Designing a minibinder for a PadR family DNA-binding transcriptional regulator

Target sequence: MTADKTDDDSYLDTSYWNGMIKMSLSRLFILRCLFEEPMHGYAITKRISELTSGCCAPTEGSLYPALNEFQKKGYVTSESRTVNGRERKTYKLTDRGEEAYRTGLEAWEETAEALLEAKKELELSG

Starting minibinder sequence: SLSIEEIESRLSSIFKRRISKKAISFFKLFFGEGEGEGEDDEEEEAAFALLLRAMLPLLLKLLNS

Structure prediction before any mutation:
């Protein structure tokens, strides 16, 4: 009972849902970066910050779990090289990852169009 | 002056009409509902519900701007 009541209240928090949207967009932008070219993790974060004017760049704590998940699902591969005693991973999009990126673009486009339609429809109602 | 429930119902109806099942399957990847890429109807309904709940506050802000 207590956990359900607490969890229900979290759904009313606007900043919680804004964070969910930003995290979802960060994952799409990770795929976008790798669609352009293979990259190291730090380059991905820098590129997303540039593309989104600082809005949606993932932290290290969110970037590498997302890359791990993408590897598990076959969307991303990595190649490790040791240069000057440091391991550096370069991430690369697979064919399945490219399909996921294109699908994600379509999904967000559909959602944005639906949201704008809802806004227009409800403005006419009131 | 529609109630929140009416606004949510209308958003849900528009989402069902305009957002494809393929798009809902993609959102399962990003909202953490189920780890598979399966076409399980229960997972799709959960992903749809999360998408709807995520978009409702944004719609409310757009209506007030």
């Amino acid at each position: 009972m207590t956990a359900d009541k607490t969890d229900d209240d979290s759904y009313l928090d606007t900043s919680y849902w804004n964070g969910m949207i930003k995290m979802s967009l960060s994952r799409l932008f990770i795929l976008r970066c790798l669609f352009e070219e293979p990259m190291h993790g730090y380059a991905i974060t820098k590129r997303i910050s540039e593309l989104t004017s600082g809005c949606c760049a993932p932290t290290e704590g969110s970037l590498y779990p997302a890359l791990n998940e993408f590897q598990k699902k076959g969307y991303v591969t990595s190649e490790s090289r040791t240069v000057n005693g440091r391991e550096r991973k370069t991430y690369k999009l697979t064919d399945r990852g490219e399909e996921a990126y294109r699908t994600g673009l379509e999904a967000w486009e559909e959602t944005a169009e639906a949201l704008l339609e809802a806004k227009k429809e409800l403005e006419l109602s009131g | 002056s529609l109630s929140i429930e009416e606004i949510e119902s209308r958003l849900s109806s528009i989402f069902k009409r305009r957002i494809s099942k393929k798009a809902i399957s993609f959102f399962k990847l990003f909202f953490g509902e189920g780890e598979g890429e399966g076409e399980d109807d229960e997972e799709e309904e959960a992903a749809f519900a999360l998408l709807l709940r995520a978009m409702l506050p944004l719609l409310l802000k757009l209506l007030n701007s």

All structures here are predicted, and every binding outcome is computed from their interfaces rather than measured.

1. Problem: How does the binder variant R10Y/A54K/L62M stack up against its parent sequence, the starting design? Solution: Far behind it in predicted binding. In the parent, R10 lies against target L122 and hydrogen-bonds to target S125, A54 touches target W17, and L62 meets target L115 and K119. The variant has no reliable docked structure. A long, charged lysine may fit poorly where alanine meets the tryptophan ring, though any of the mutations could be responsible.

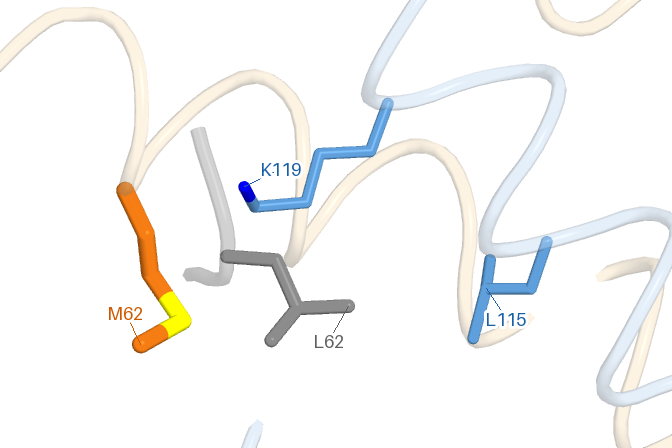
L62M near target L115 and K119, overlaid on the parent's pose, with the old side chain gray, the new one orange and target residues blue. Dashes in these pictures mark polar contacts in a single prediction; the text counts only contacts that most of the models share.

2. Problem: Assume L2F/L58V/L63F is introduced. Is binding predicted to drop? Solution: Yes, steeply. Binder L2 only grazes target L122, while in helix 3, L58 rests on target L115 and L63 on target K119 and L122. The model cannot place the variant with confidence. Shortening one helix 3 leucine and enlarging another may spoil their fit.

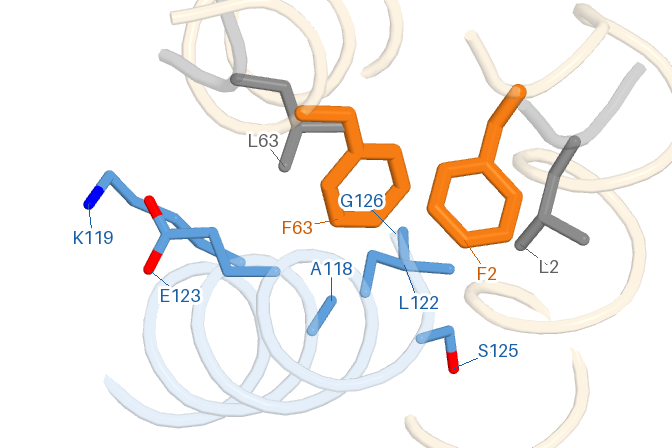
L63F and L2F near target K119, L122 and S125, overlaid on the parent's pose.

3. Problem: L2F/A23V would impair recognition of the target. True? Solution: True, and the predicted loss is large. Binder A23, in helix 2, sits against target A107, and the variant finds no dependable pose. Two facing alanines suggest close quarters, which a branched valine could crowd, but L2F is not tested separately.

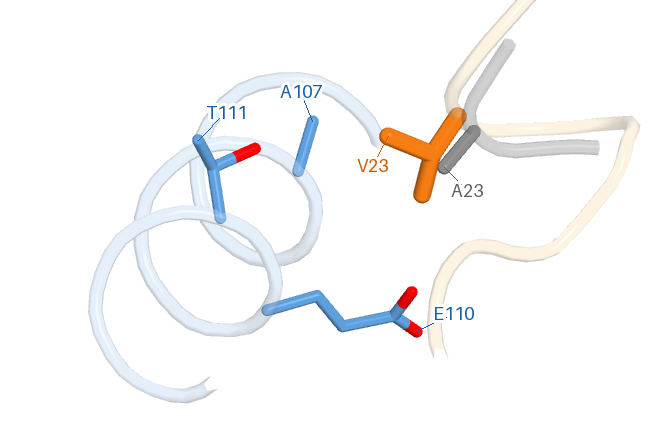
A23V beside target A107, E110 and T111.

4. Problem: How does R10E/R18E/F27M compare with the parent sequence? Solution: It is predicted to fall far behind. Binder R18 forms salt bridges with target E113 and E117, R10 hydrogen-bonds to target S125, and F27 lies on target A107 and W108. No convincing complex emerges. The likeliest explanation is repulsion, since the new glutamates in helix 1 would face an acidic stretch of the target.

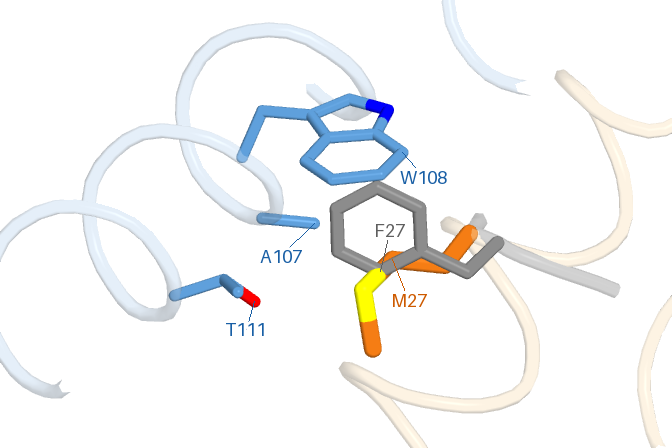
F27M beside target A107, W108 and T111.

5. Problem: Suppose the binder carries A23S/R53K. Is binding predicted to drop? Solution: No, it stays about level. Binder S23 keeps the contact with target A107, and its hydroxyl adds a hydrogen bond to target E110. In helix 3, R53 lies against target Y11 and W17, whereas K53 only brushes W17. The gain and the loss may cancel, and the starting design remains the parent.

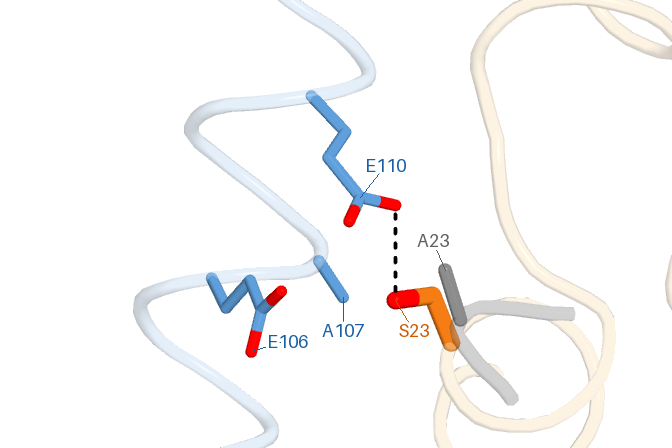
A23S beside target E106, A107 and E110.

6. Problem: I19V/F26M/R53K would impair recognition. True? Solution: True, severely so in the prediction. Binder I19, in the loop after helix 1, nestles against target T111 and A114, and F26 covers target T103, G104 and A107. The variant's placement is uncertain. R53K also appears in the level variant 5, so suspicion falls more on the other mutations; valine, for instance, may underfill the space at position 19.

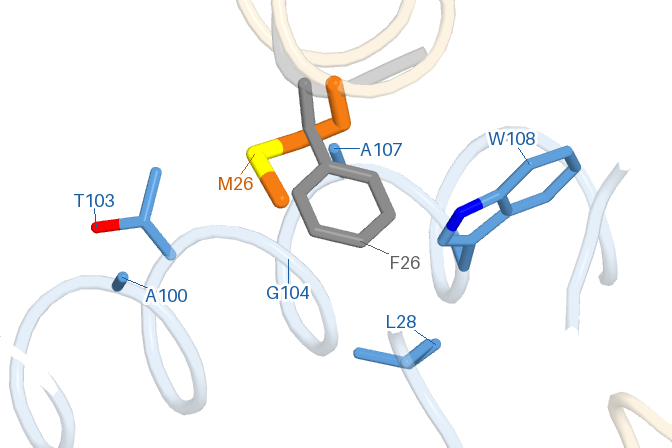
F26M near target T103, G104 and A107.

7. Problem: Where does L29T/M55W stand against the parent sequence? Solution: Far behind, by prediction. Binder L29 contacts target K73 and Y75, with a backbone hydrogen bond to target R27, and M55 fits among target I21, W108 and T111. The variant does not dock convincingly. A rigid tryptophan may be too large for a space that suits flexible methionine, and threonine offers less nonpolar surface than leucine.

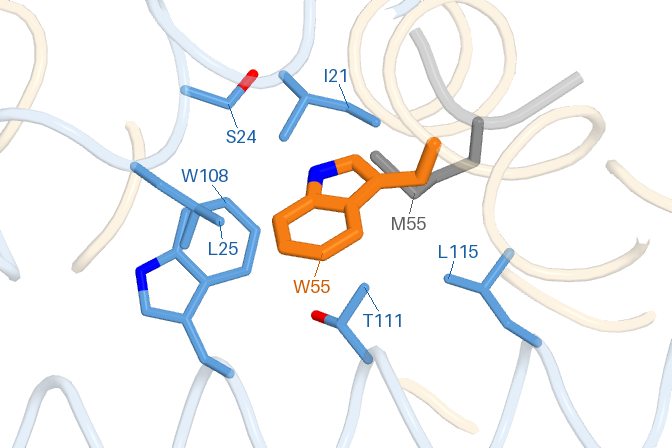
M55W among target I21, W108 and T111.

8. Problem: Assume I14V/F27M/F30L is introduced. Is binding predicted to drop? Solution: No, it is predicted to rise, and this variant becomes the parent sequence. Binder V14 keeps target A114, E117 and A118 but lets go of E121. M27 retains target A107 and W108, while L30 keeps target S24 and gives up R27 and L28.

Elsewhere, binder R10 trades its hydrogen bond with target S125 for a salt bridge to E121, L2 settles onto target L122, and L59 leaves target A118. Slimmer nonpolar side chains may let the binder seat better, though no single mutation can take the credit. The presence of F27M here points to the charge reversals as the trouble in variant 4.

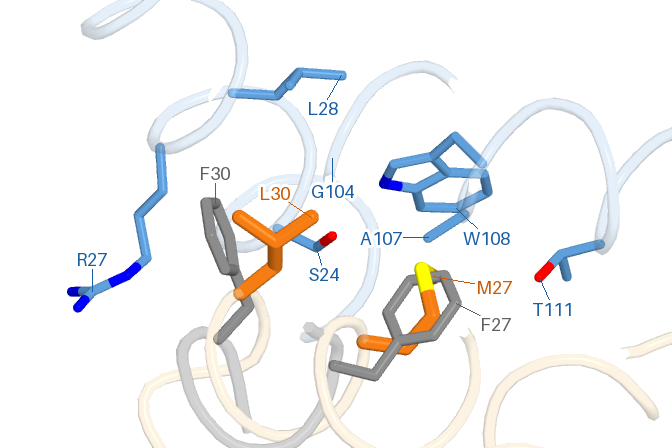
F30L and F27M near target S24, R27, L28, A107 and W108.

9. Problem: L11R/I19Q/M27Q would impair recognition. True? Solution: True, by a wide predicted margin. Binder L11 skims target L115 and A118, I19 contacts target E110, T111 and A114, and M27 lies on target A107 and W108. The variant yields no trustworthy pose. Each mutation puts a polar or charged group against largely nonpolar surface, probably without repaying the cost of shedding water.

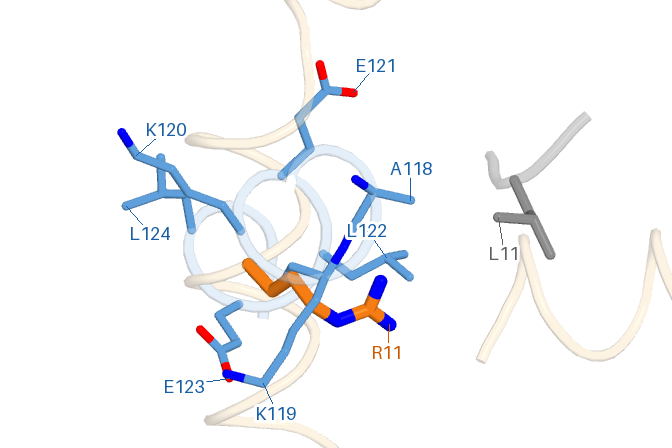
L11R near target A118, E121 and L122, overlaid on the parent's pose.

10. Problem: How does R10Y/L30V/A54S stack up against the parent sequence? Solution: Far behind in the prediction. Tyrosine cannot reproduce the salt bridge from binder R10 to target E121. Valine shortens the side chain touching target S24, and serine brings a hydroxyl up to target W17. With no reliable pose these effects cannot be separated, although R10Y is shared with variant 1.

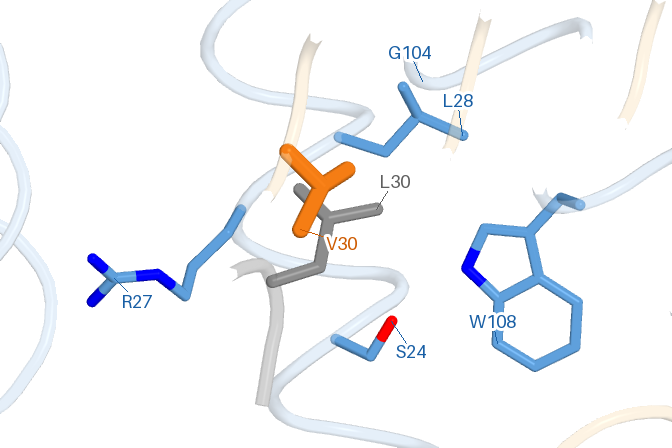
L30V near target S24, R27 and L28, overlaid on the parent's pose.

11. Problem: Suppose L2F/A23S/L29V is added. Is binding predicted to drop? Solution: No, it is predicted to rise, making this the new parent sequence. The larger ring of binder F2 extends from target L122 to S125, and S23 again adds a hydrogen bond to target E110 while touching A107. V29 keeps target K73, loses Y75 and forms a backbone hydrogen bond to target R27.

Binder L11, F26 and L30 pick up target L115, Y75 and L28, respectively, while binder E35 loses a salt bridge to target K73. The added packing and hydrogen bonds plausibly outweigh the losses. Since L2F is tolerated here, its companions look the likelier problem in variants 2 and 3.

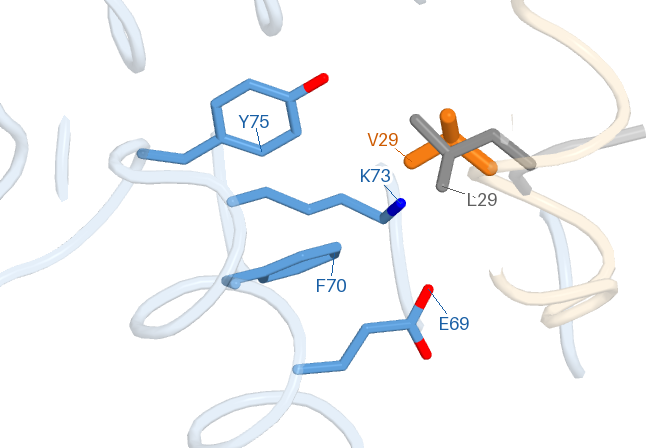
L29V beside target K73 and Y75.

12. Problem: I19R/E35D would impair recognition. True? Solution: True; the predicted decline is large. Binder E35, in a loop, hardly reaches target K73, and aspartate preserves its charge. I19R is more drastic, replacing a compact hydrophobe against target E110, T111 and A114 with a long cation. The model finds no firm pose, suggesting that the nearby glutamate does not compensate for lost nonpolar packing.

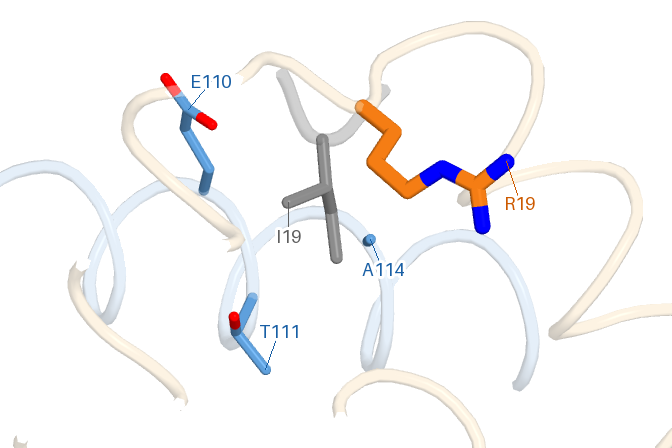
I19R near target E110, T111 and A114, overlaid on the parent's pose.

13. Problem: How does F26M/G34D/K61Q compare with the parent sequence? Solution: It trails far behind in predicted binding. Binder F26 spans target Y75, A100, T103 and G104, G34 makes a backbone hydrogen bond to target K73, and K61 has no consistent partner. The variant cannot be docked with confidence. Glycine allows backbone shapes that are harder for aspartate, so G34D may distort its loop, but the cause is unresolved.

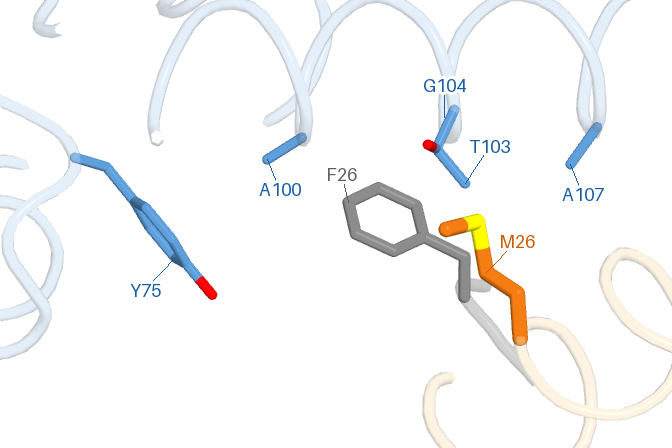
F26M near target Y75, A100, T103 and G104.

14. Problem: Assume I7V/K22N/L51F is introduced. Is binding predicted to drop? Solution: Yes, sharply. Binder V7 still touches target L122 and F51 still touches target T111, but the shorter N22 nearly loses the contact that lysine makes with target T103. Binder F2, F26 and L50 part from target S125, Y75 and W17, respectively, while R10 and L59 gain target A118. These shifts suggest altered seating but do not fully explain so large a fall.

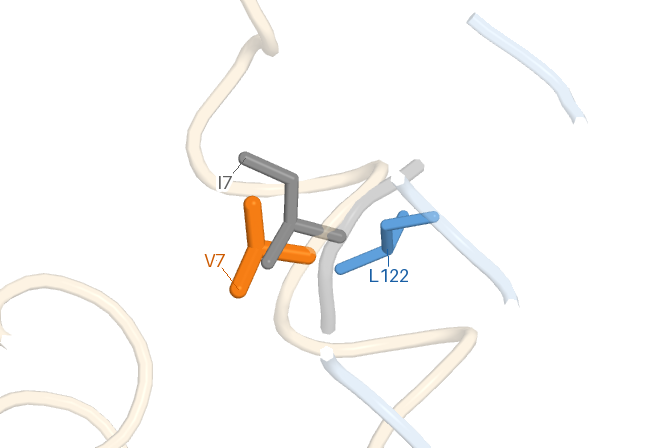
I7V beside target L122.

15. Problem: K22D/M27A/L50N would impair recognition. True? Solution: True, and heavily, according to the model. Binder K22 rests on target T103, M27 on target A107 and W108, and L50 on target W17. No credible pose remains. Every mutation removes nonpolar surface, and alanine at position 27 probably leaves a gap beside the target's tryptophan.

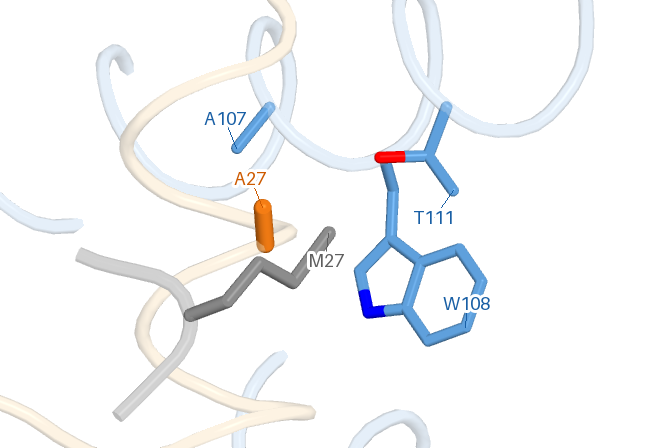
M27A near target A107, W108 and T111, overlaid on the parent's pose.

16. Problem: Where does F26M/E39D stand against the parent sequence? Solution: Ahead of it in predicted binding, so it becomes the new parent. Binder M26 keeps target A100, T103 and G104 but releases Y75, and binder S20 loses a hydrogen bond to target E110. Loop position 39 has no lasting target contact in either form.

The contacts alone do not explain the gain. Flexible methionine may fit these small target residues better than a ring does, though E39D could also contribute. The result shifts suspicion in variants 6 and 13 toward the mutations accompanying F26M.

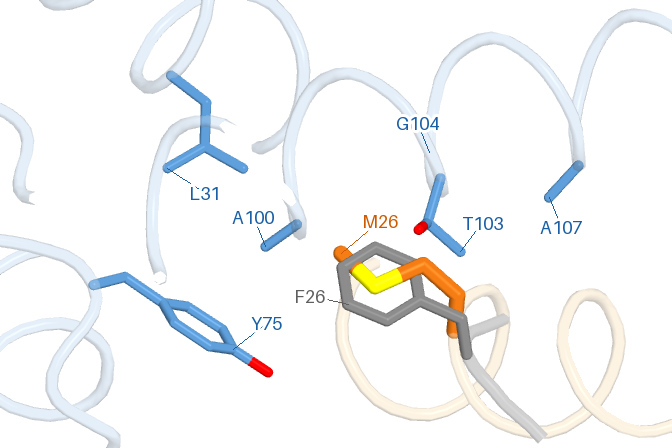
F26M beside target A100, T103 and G104.

17. Problem: Suppose the binder gains I19T/M26H/G32A. Is binding predicted to drop? Solution: Yes, a long way. Threonine makes binder position 19 more polar against target T111 and A114, and histidine does the same at position 26 against target A100, T103 and G104. Loop residue G32 only grazes target R27 and E69, but alanine could restrict its backbone. The variant lacks a dependable pose, and weakened nonpolar packing is a plausible cause.

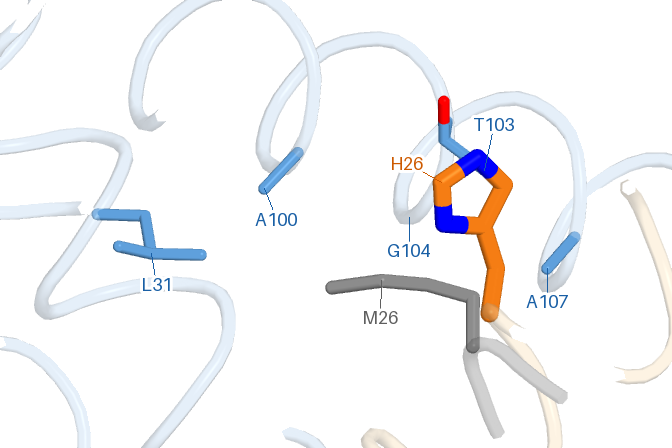
M26H near target A100, T103 and G104, overlaid on the parent's pose.

18. Problem: R17L/S23L/L63R would impair recognition. True? Solution: True, with a large predicted loss. Leucine cannot make binder R17's salt bridges to target E117 and E121, or S23's hydrogen bond to target E110, and it may crowd target A107. L63R brings a positive charge toward target K119 and L122. Any of these could account for the absence of a well-defined complex.

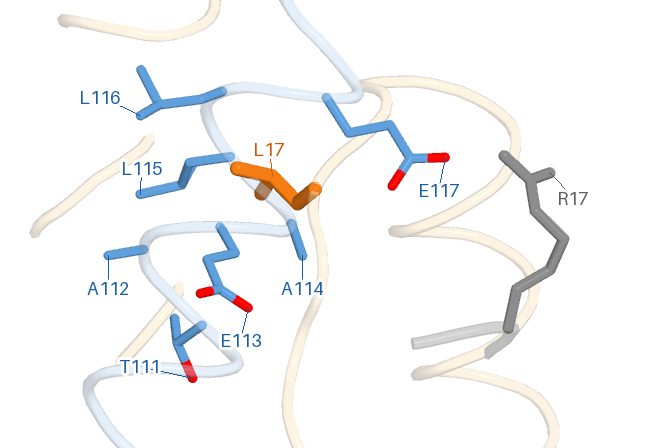
R17L near target E113, A114 and E117, overlaid on the parent's pose.

19. Problem: How does R10V/R18V/F31Y stack up against the parent sequence? Solution: Far behind, by prediction. The valines cannot form the salt bridges from binder R10 to target E121 and from R18 to target E117. Tyrosine adds a hydroxyl where binder F31 meets target M20 and S24. The docking is unreliable, consistent with helix 1 needing its positive charges, though F31Y may share the blame.

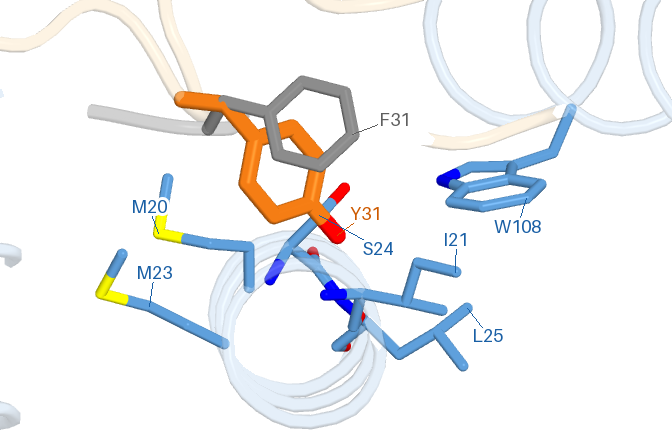
F31Y near target M20 and S24, overlaid on the parent's pose.

The best design overall is variant 16, which carries L2F/I14V/A23S/F26M/F27M/L29V/F30L/E39D. It has a confidently modelled interface and is predicted to bind far better than the starting design.

Final sequence: SFSIEEIESRLSSVFKRRISKKSISMMKVLFGEGEGEGDDDEEEEAAFALLLRAMLPLLLKLLNS

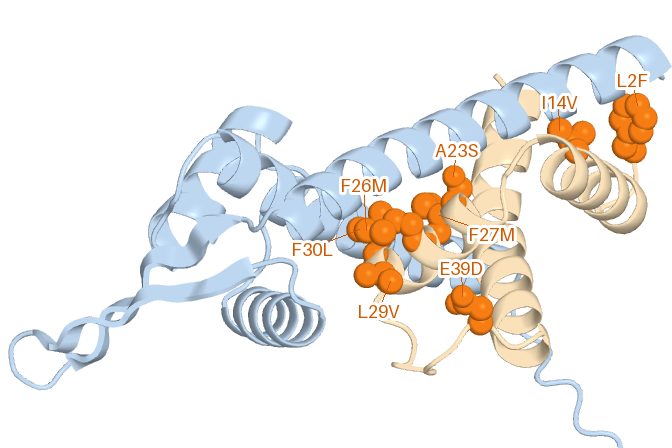
The final complex, with the target pale blue, the binder pale orange and side chains that differ from the start as orange spheres.

What does this target want from a binder? The predictions favor a mostly nonpolar surface along the target helix running from A100 to S125, supported by positive charge. Binder arginines 10, 17 and 18 pair with target E117 and E121. Binder F2, I7, L11, V14 and F15 cover the stretch from target A114 onward, and I19 sits on target T111 and A114. Every variant that replaces one of these arginines or I19 fares much worse, although always alongside other mutations.

In binder helix 2, the predictions favor lysine at 22 against target T103 and a small residue at 23, where serine can reach target E110. Medium-sized nonpolar side chains suit the neighboring positions: methionines at 26 and 27 against target A100 to W108, valine at 29 by target K73, and leucine at 30 by target S24, R27 and L28. In helix 3, they favor keeping L50, R53, A54 and P57 around target W17, M55 among target I21, W108 and T111, and the leucines at 58, 59, 62 and 63 along target L115 to L122.

The predictions argue against removing or reversing the arginine charges of helix 1, placing polar groups at binder positions 19, 26 or 27, adding bulk at 23 or 55, and cutting position 27 down to alanine. Because every variant combines mutations, each of these preferences is an inference.